Target: a MerR family transcriptional regulator from Beijerinckiaceae.

Target sequence: MDTNPSRGNQYRSDDDVHDDEDASDQPAAARARGVPEGFSTIREMARDFGVSIRALRFYEDRDLLHPKREGATRLYGAHEKRNLKMILKGKRLGFTLAEIGEMLRSQGGALSRLDADERVDQPSEEVDLELALPPEQIVAQIGYLERQRKELDAAIVALRHAHRRLLESPCRAAIA

Starting binder: MSLFDELDRTYDRLFNRLYSDLEERLERDPGISPSQRKWLMNRFEAFHDQFDRLFDEFFELYDRRQ

Co-folded model of the target and the binder:
């Protein structure tokens, strides 16, 4: 009998909030809980996707992720892993969490029904953002990013000119 | 249970509230364009990620001193 008698009651009040206590510790007892196949704990999600545990909790609080609750543990299935991939890719492309949330909600009903047949649970598997967005939203986002790039380029040019002026006129500040 | 758990919950609650308040106020401000609002919300999200990391480093350091 491989029962873990010291496990359950220590985290009862804190486990209702989040899994940060589990994240700071890697006991062999965590694997003895028999995490269902295809599900990940919050620590595994953070490690596998390169995000902090607080980020995962924040995404849940913003209604972007809905892990299953099995006792004291949150479990992330294929649907949540795909949603996290969408969140991370959307953030890399400059979308806000509010925009990403709308994308997830507008496709959630249809995708949730299809997820039972389609398995997307690997962290390395590429998410096709083109299937999640209307073409006009993609074009609008490209335009937004191009404007941001232009502003950054202008700022860089201005700083390079200022730096060059300072190097070419070392005593100019005292005369001016 | 611990002081760190209480601070952690307070942190989550405060940042969720700040996010919502900022988003709401930026939506209502006619002097802020949609692009500026988007940029500011992205900056707040980046700040949250950076502060979250510093918060963890602080508690790790404090625990080692115990």
């Amino acid at each position: 009998m491989d029962t873990n008698p010291s496990r359950g009651n220590q985290y009862r009040s804190d486990d209702d909030v989040h899994d940060d206590e589990d994240a700071s510790d890697q006991p062999a007892a965590a694997r003895a809980r028999g995490v269902p196949e295809g599900f990940s704990t919050i620590r595994e999600m953070a490690r596998d996707f390169g995000v902090s545990i607080r980020a995962l909790r924040f995404y849940e609080d913003r209604d972007l992720l809905h892990p299953k609750r099995e006792g004291a543990t949150r479990l992330y299935g294929a649907h949540e892993k795909r949603n996290l991939k969408m969140i991370l890719k959307g953030k890399r492309l400059g979308f806000t969490l509010a925009e990403i949330g709308e994308m997830l909600r507008s496709q959630g009903g249809a995708l949730s029904r299809l997820d039972a047949d389609e398995r997307v649970d690997q962290p390395s598997e590429e998410v096709d953002l083109e299937l999640a967005l209307p073409p006009e939203q993609i074009v609008a986002q490209i335009g937004y990013l191009e404007r941001q790039r232009k502003e950054l380029d202008a700022a860089i040019v201005a700083l390079r000119h200022a730096h060059r002026r300072l190097l070419e006129s070392p005593c100019r500040a005292a005369i001016a | 249970m611990s002081l760190f758990d209480e601070l952690d919950r307070t942190y989550d609650r405060l940042f969720n509230r700040l996010y919502s308040d900022l988003e709401e106020r930026l939506e209502r401000d006619p002097g802020i364009s949609p692009s500026q609002r988007k940029w500011l919300m992205n900056r707040f999200e980046a700040f949250h990620d950076q502060f979250d990391r510093l918060f963890d480093e602080f508690f790790e350091l404090y625990d080692r001193r115990q």

All structures and binding effects here are computed rather than measured, and they may be mistaken.

## Positions 8 and 15

Problem: In the first reference, the starting binder, D8 forms salt bridges with target R54 and R57, and F15 grazes target F58. What do D8->F and F15->L do together?

Solution: The variant is predicted to bind more weakly. F8 rests against R54, L15 has no steady contact, and binder F55 and D56 lose hold of R54. Lost charge pairing is a likely cost.

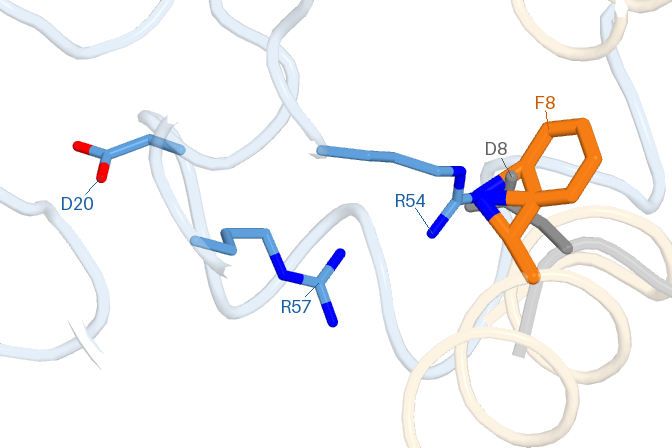
D8->F near target R54 and R57, with the old side chain gray, the new one orange and target residues blue. Only one of the repeated predictions is pictured each time, with dashes for its possible hydrogen bonds; the text goes by what most predictions agree on, which may be fewer bonds.

## Position 16

Problem: Binder N16 lies against target F58 and D61, hydrogen bonding to D61. How does N16->W fare?

Solution: Predicted affinity falls. W16 also reaches target R62, but the D61 bond disappears, as do binder S20's bond to R62 and binder H48's contact with F58. The bulky ring may crowd its neighbors.

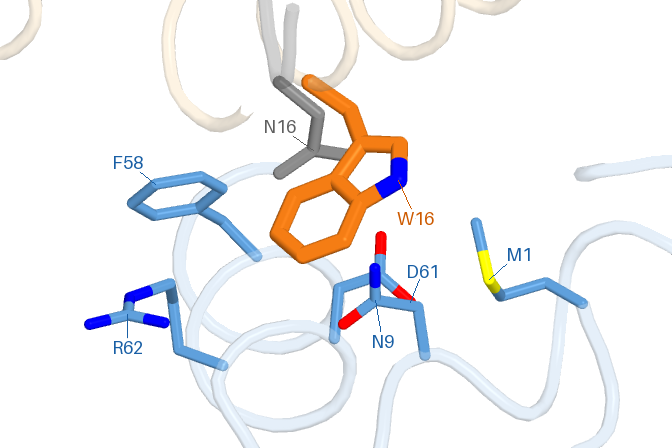
N16->W beside target F58, D61 and R62.

## Position 39

Problem: Binder W39 has a backbone hydrogen bond with target Y144, and both touches and hydrogen bonds to target Q148. What follows from W39->F?

Solution: The change is predicted to be tolerated, with no real gain, so the reference stays. F39 keeps only the packing against Q148, suggesting that those hydrogen bonds add little.

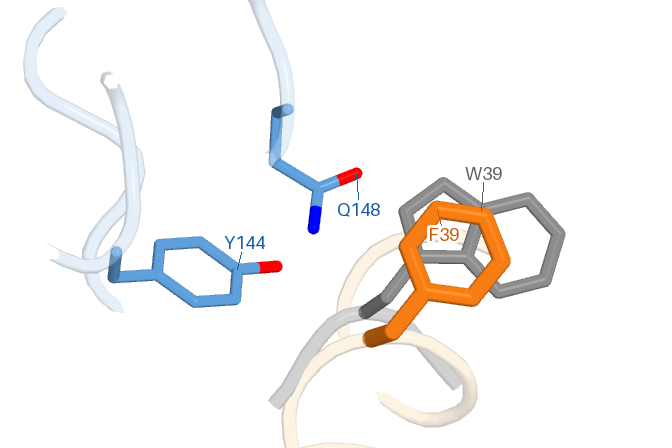
W39->F beside target Y144 and Q148.

## Positions 8 and 45

Problem: Binder D8 pairs with target R54 and R57, while E45 sits against target T96 and L97 and hydrogen bonds to the L97 backbone. What about D8->K with E45->Q?

Solution: Predicted affinity falls steeply, and the binder cannot be placed reliably. Lysine would face two arginines and glutamine removes a charge, so either change could be responsible.

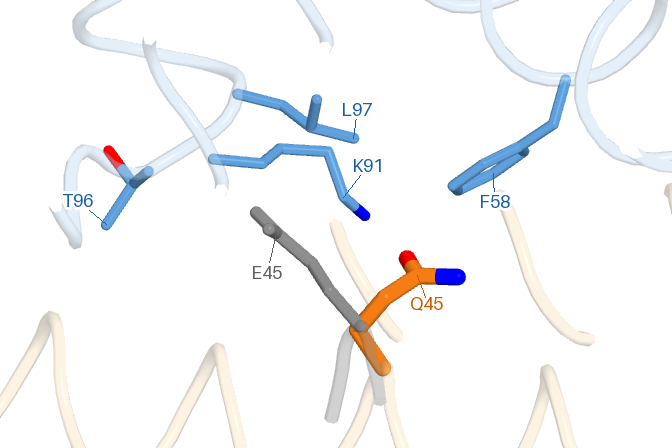
E45->Q, overlaid on the reference pose, near target K91, T96 and L97.

## Positions 1 and 41

Problem: Binder M1 has no lasting target contact, and M41 only brushes target T96. Do M1->K and M41->L matter?

Solution: The pair is predicted to be damaging. The variant's pose is uncertain, and the sparse original contacts do not explain the loss.

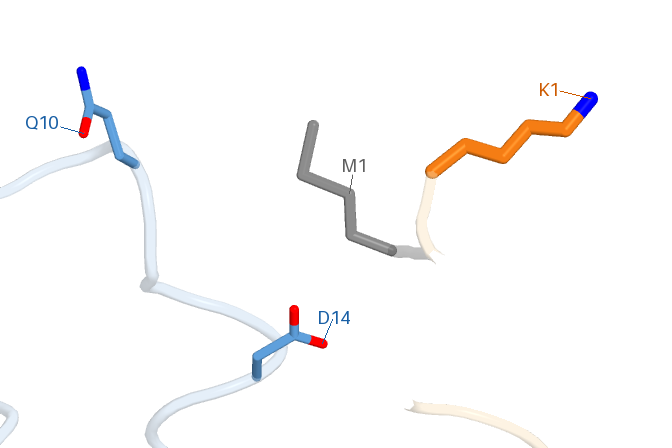
M1->K, overlaid on the reference pose, near target Q10 and D14.

## Positions 8 and 56

Problem: Binder D8 and D56 both form salt bridges with target R54, and D8 also with R57. What happens with D8->Q and D56->L?

Solution: Weaker binding is predicted, with no dependable pose. Removing two negative charges probably leaves the arginines short of partners, though the changes cannot be judged separately.

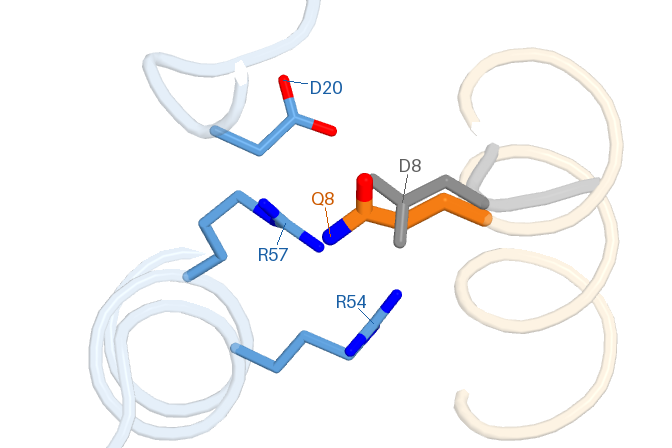
D8->Q, overlaid on the reference pose, near target R54 and R57.

## Positions 11 and 16

Problem: Binder Y11 leans on target R54, and N16 contacts target F58 and D61. How do Y11->F and N16->I compare?

Solution: This variant is predicted to bind more tightly and becomes the reference. F11 only skims R54, while I16 keeps both neighbors without the D61 hydrogen bond. Binder E23 gains a salt bridge to target R62, and binder W39 loses target Q148. Compact, nonpolar isoleucine may suit F58 better than asparagine or tryptophan, but F11 could also contribute.

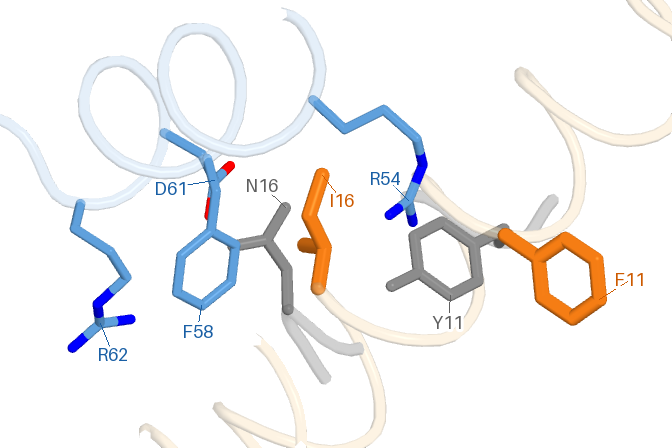
N16->I and Y11->F near target R54, F58, D61 and R62.

## Position 9

Problem: Binder R9 has no steady target contact in this reference. What is the effect of R9->N?

Solution: Predicted affinity drops. N9 makes no steady contact either, so the contacts offer no explanation. Asparagine's low tendency to form helices is one possibility.

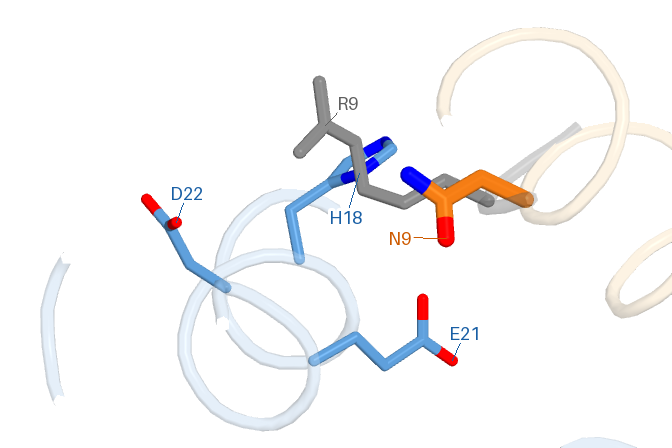
R9->N near target H18, E21 and D22.

## Position 35

Problem: Binder S35, early in the second helix, scarcely reaches target Y144 and R147. What does S35->E do?

Solution: The change is predicted to be advantageous and is carried forward. E35 lies against Y144 and forms a salt bridge with R147. Glutamate apparently supplies both the reach and the negative charge that serine lacks.

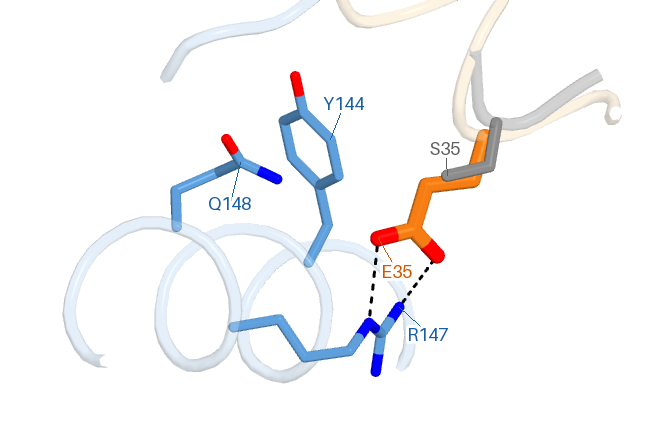
S35->E beside target Y144, R147 and Q148.

## Positions 12 and 19

Problem: Binder D12 touches target R54 and pairs with R57, while Y19 rests on target F58 and R62. What comes of D12->L with Y19->H?

Solution: Predicted affinity rises, and both changes join the reference. The pose shifts, with L12 against R57 and F58 and H19 against F58. Binder D8 loses its bridge to R57, and binder D52 its packing on R54. Nonpolar cover for F58 may outweigh the lost salt bridges, although neither change is tested alone.

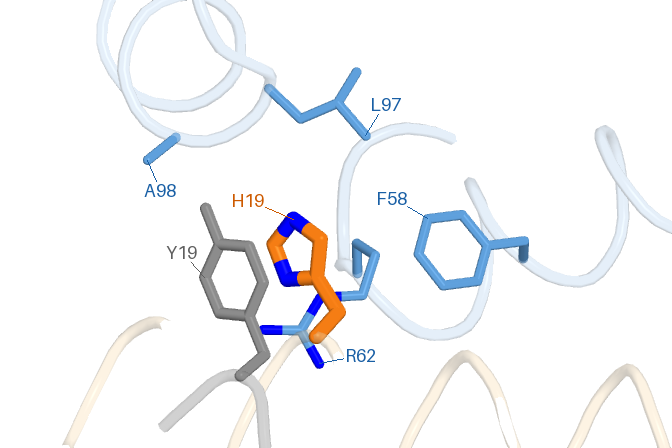
Y19->H near target F58, R62 and L97.

## Positions 35 and 41

Problem: Binder E35 lies against target Y144 and forms a salt bridge with R147, while M41 grazes target T96. How do E35->Q and M41->R fare?

Solution: The variant is predicted to bind more weakly. R41 reaches target T96 and A98, and binder H19 bonds to target R62, but Q35 has no steady contact. Binder K38 and W39 also lose interactions with target E99 and Q148. This fits a need for negative charge at 35, though R41 may share the blame.

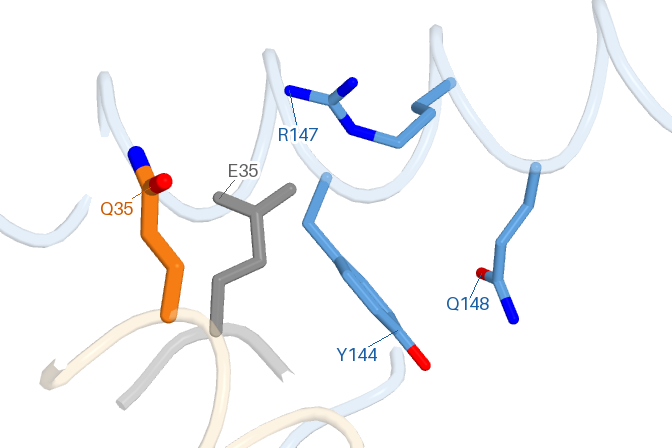
E35->Q beside target Y144, R147 and Q148.

## Positions 9 and 20

Problem: Binder R9 now touches target H18, and S20 hydrogen bonds to target R62. What do R9->E and S20->R bring?

Solution: Predicted affinity is about level, and neither change is kept. E9 pairs with target R57, while R20 pairs with target D61 but sits near the positive R62. The new attractions may simply offset that repulsion and the lost contacts.

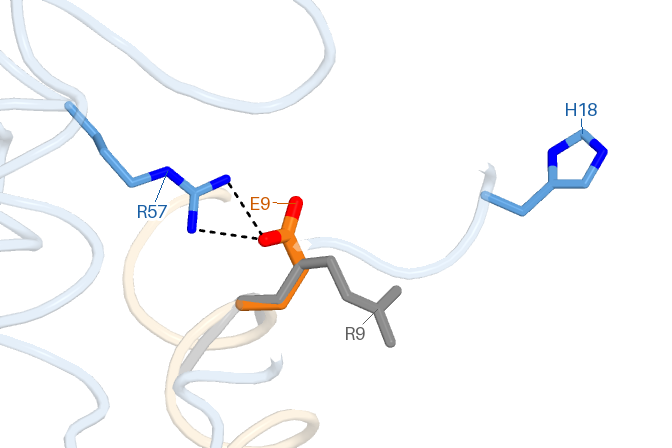
R9->E near target H18 and R57.

## Position 45

Problem: Binder E45 sits against target T96 and L97 and hydrogen bonds to the L97 backbone. What does E45->L do?

Solution: It is predicted to be damaging. L45 still touches L97, but the pose shifts and binder K38 settles against T96. Leucine's side chain cannot accept a hydrogen bond, so the loop probably loses an anchor.

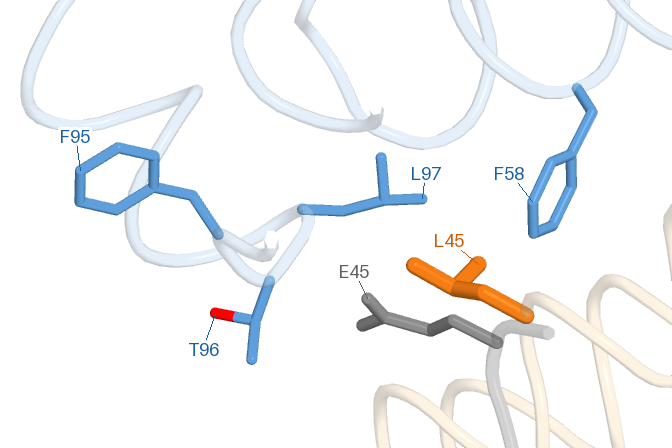
E45->L near target F95, T96 and L97.

## Positions 15 and 43

Problem: Binder F15 lightly touches target F58, as R43 does target Y144. What results from F15->W and R43->N?

Solution: Predicted affinity declines. W15 gains no firmer hold on F58, N43 has no steady contact, and the pose moves, with binder N42 bonding to the target's T96 backbone. These contacts do not clearly account for the decline.

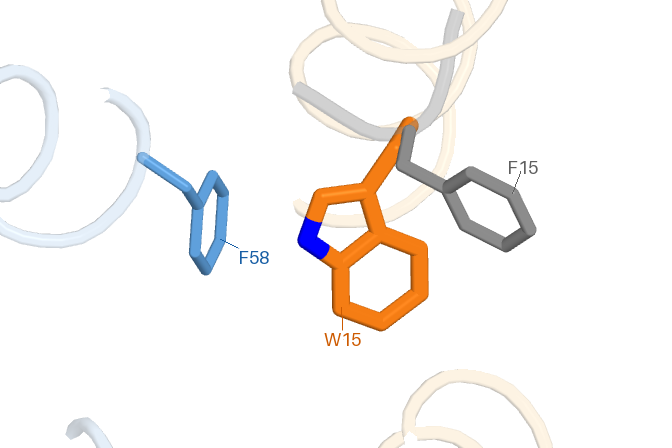
F15->W beside target F58.

## Positions 45 and 49

Problem: Binder E45 bonds to the target's L97 backbone, and D49 forms a salt bridge with target K91. What about E45->Y with D49->Y?

Solution: The variant is predicted to bind far more weakly. Y45 touches L97 without the bond, and Y49 finds no steady partner. Added packing of binder K38 on target T96 and binder W39 on target Q148 apparently cannot replace two well-placed carboxylates.

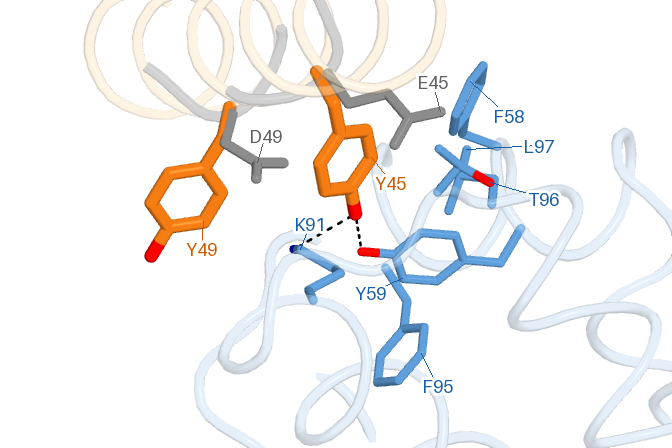
E45->Y and D49->Y near target K91, T96 and L97.

## Positions 13 and 48

Problem: Binder R13 hydrogen bonds to target H18, and H48 rests on target F58. How do R13->Y and H48->Y perform?

Solution: Together they are predicted to be damaging. Y13 merely brushes target D19, while Y48 stays on F58. The lost H18 bond may matter, as may the larger ring at 48.

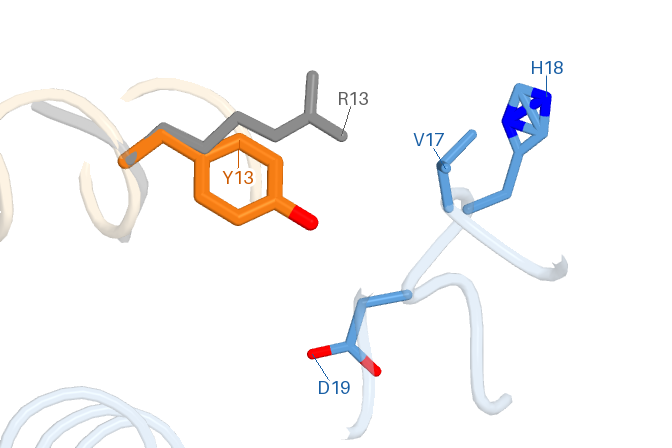
R13->Y near target V17, H18 and D19.

## Positions 19 and 55

Problem: Binder H19 lies against target F58, and F55 against target R54. What follows from H19->N and F55->Y?

Solution: Predicted affinity falls. Both new residues keep those partners, but binder S20 loses its bond to target R62. Asparagine may cover F58 less well than a ring does, though the added hydroxyl at 55 could also cost something.

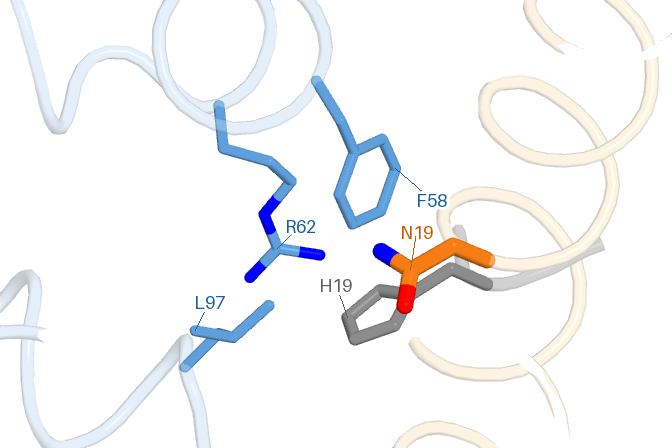
H19->N near target F58, R62 and L97.

## Position 20

Problem: Binder S20 hydrogen bonds to target R62. What does S20->R do alone?

Solution: Predicted affinity is essentially unchanged, so the reference stands. R20 again forms a salt bridge with target D61 while approaching the like-charged R62, and the gain and costs plausibly cancel.

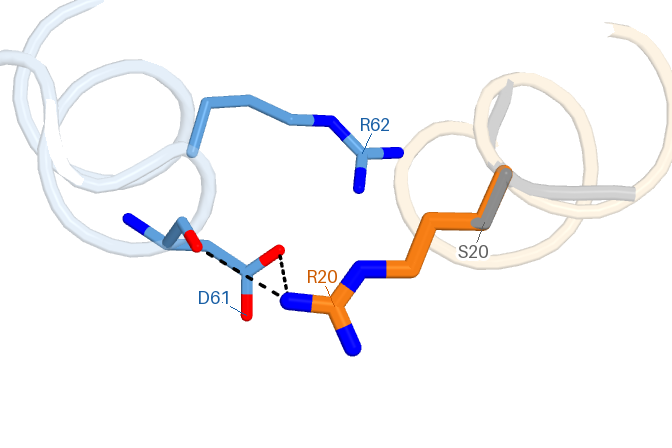
S20->R beside target D61 and R62.

## What this target wants

The best design carries Y11->F, D12->L, N16->I, Y19->H and S35->E. It has a confidently modelled interface and is predicted to bind far more tightly than the starting binder.

Final binder: MSLFDELDRTFLRLFIRLHSDLEERLERDPGISPEQRKWLMNRFEAFHDQFDRLFDEFFELYDRRQ

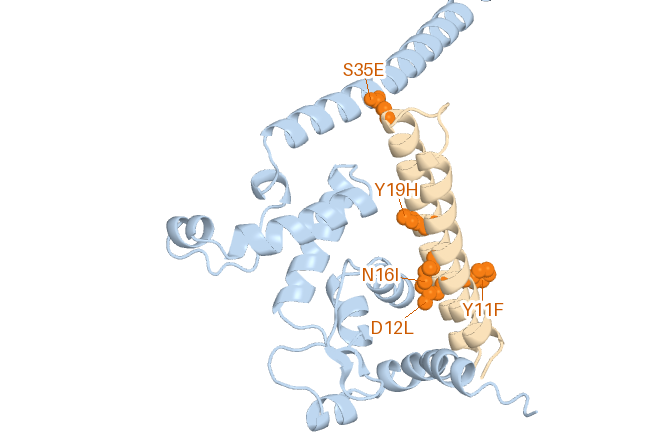
The final complex, with the target pale blue, the binder pale orange and side chains that differ from the start as orange spheres.

The predictions favor acidic binder residues facing the target's positive charges: E35 at R147, D49 at K91, and D8, D52 and D56 around R54. They also favor glutamate at 45, bonded to the target's L97 backbone. Positions 35 and 45 have the clearest evidence, because each is changed alone.

Around target F58, they favor moderately sized nonpolar or ring side chains, supplied by binder L12, I16, H19 and H48. Binder K38 and N42 also link to target E99, Q141, G94 and Y144, but are never varied. Position 39 tolerates phenylalanine and position 20 arginine, without predicted gain.

The predictions argue against tryptophan at 16, asparagine at 9, and removing the acids at 8, 35, 45, 49 or 56, though much of that evidence comes from paired changes. Not every salt bridge appears essential, since predicted affinity rises in the variant that gives up binder D12.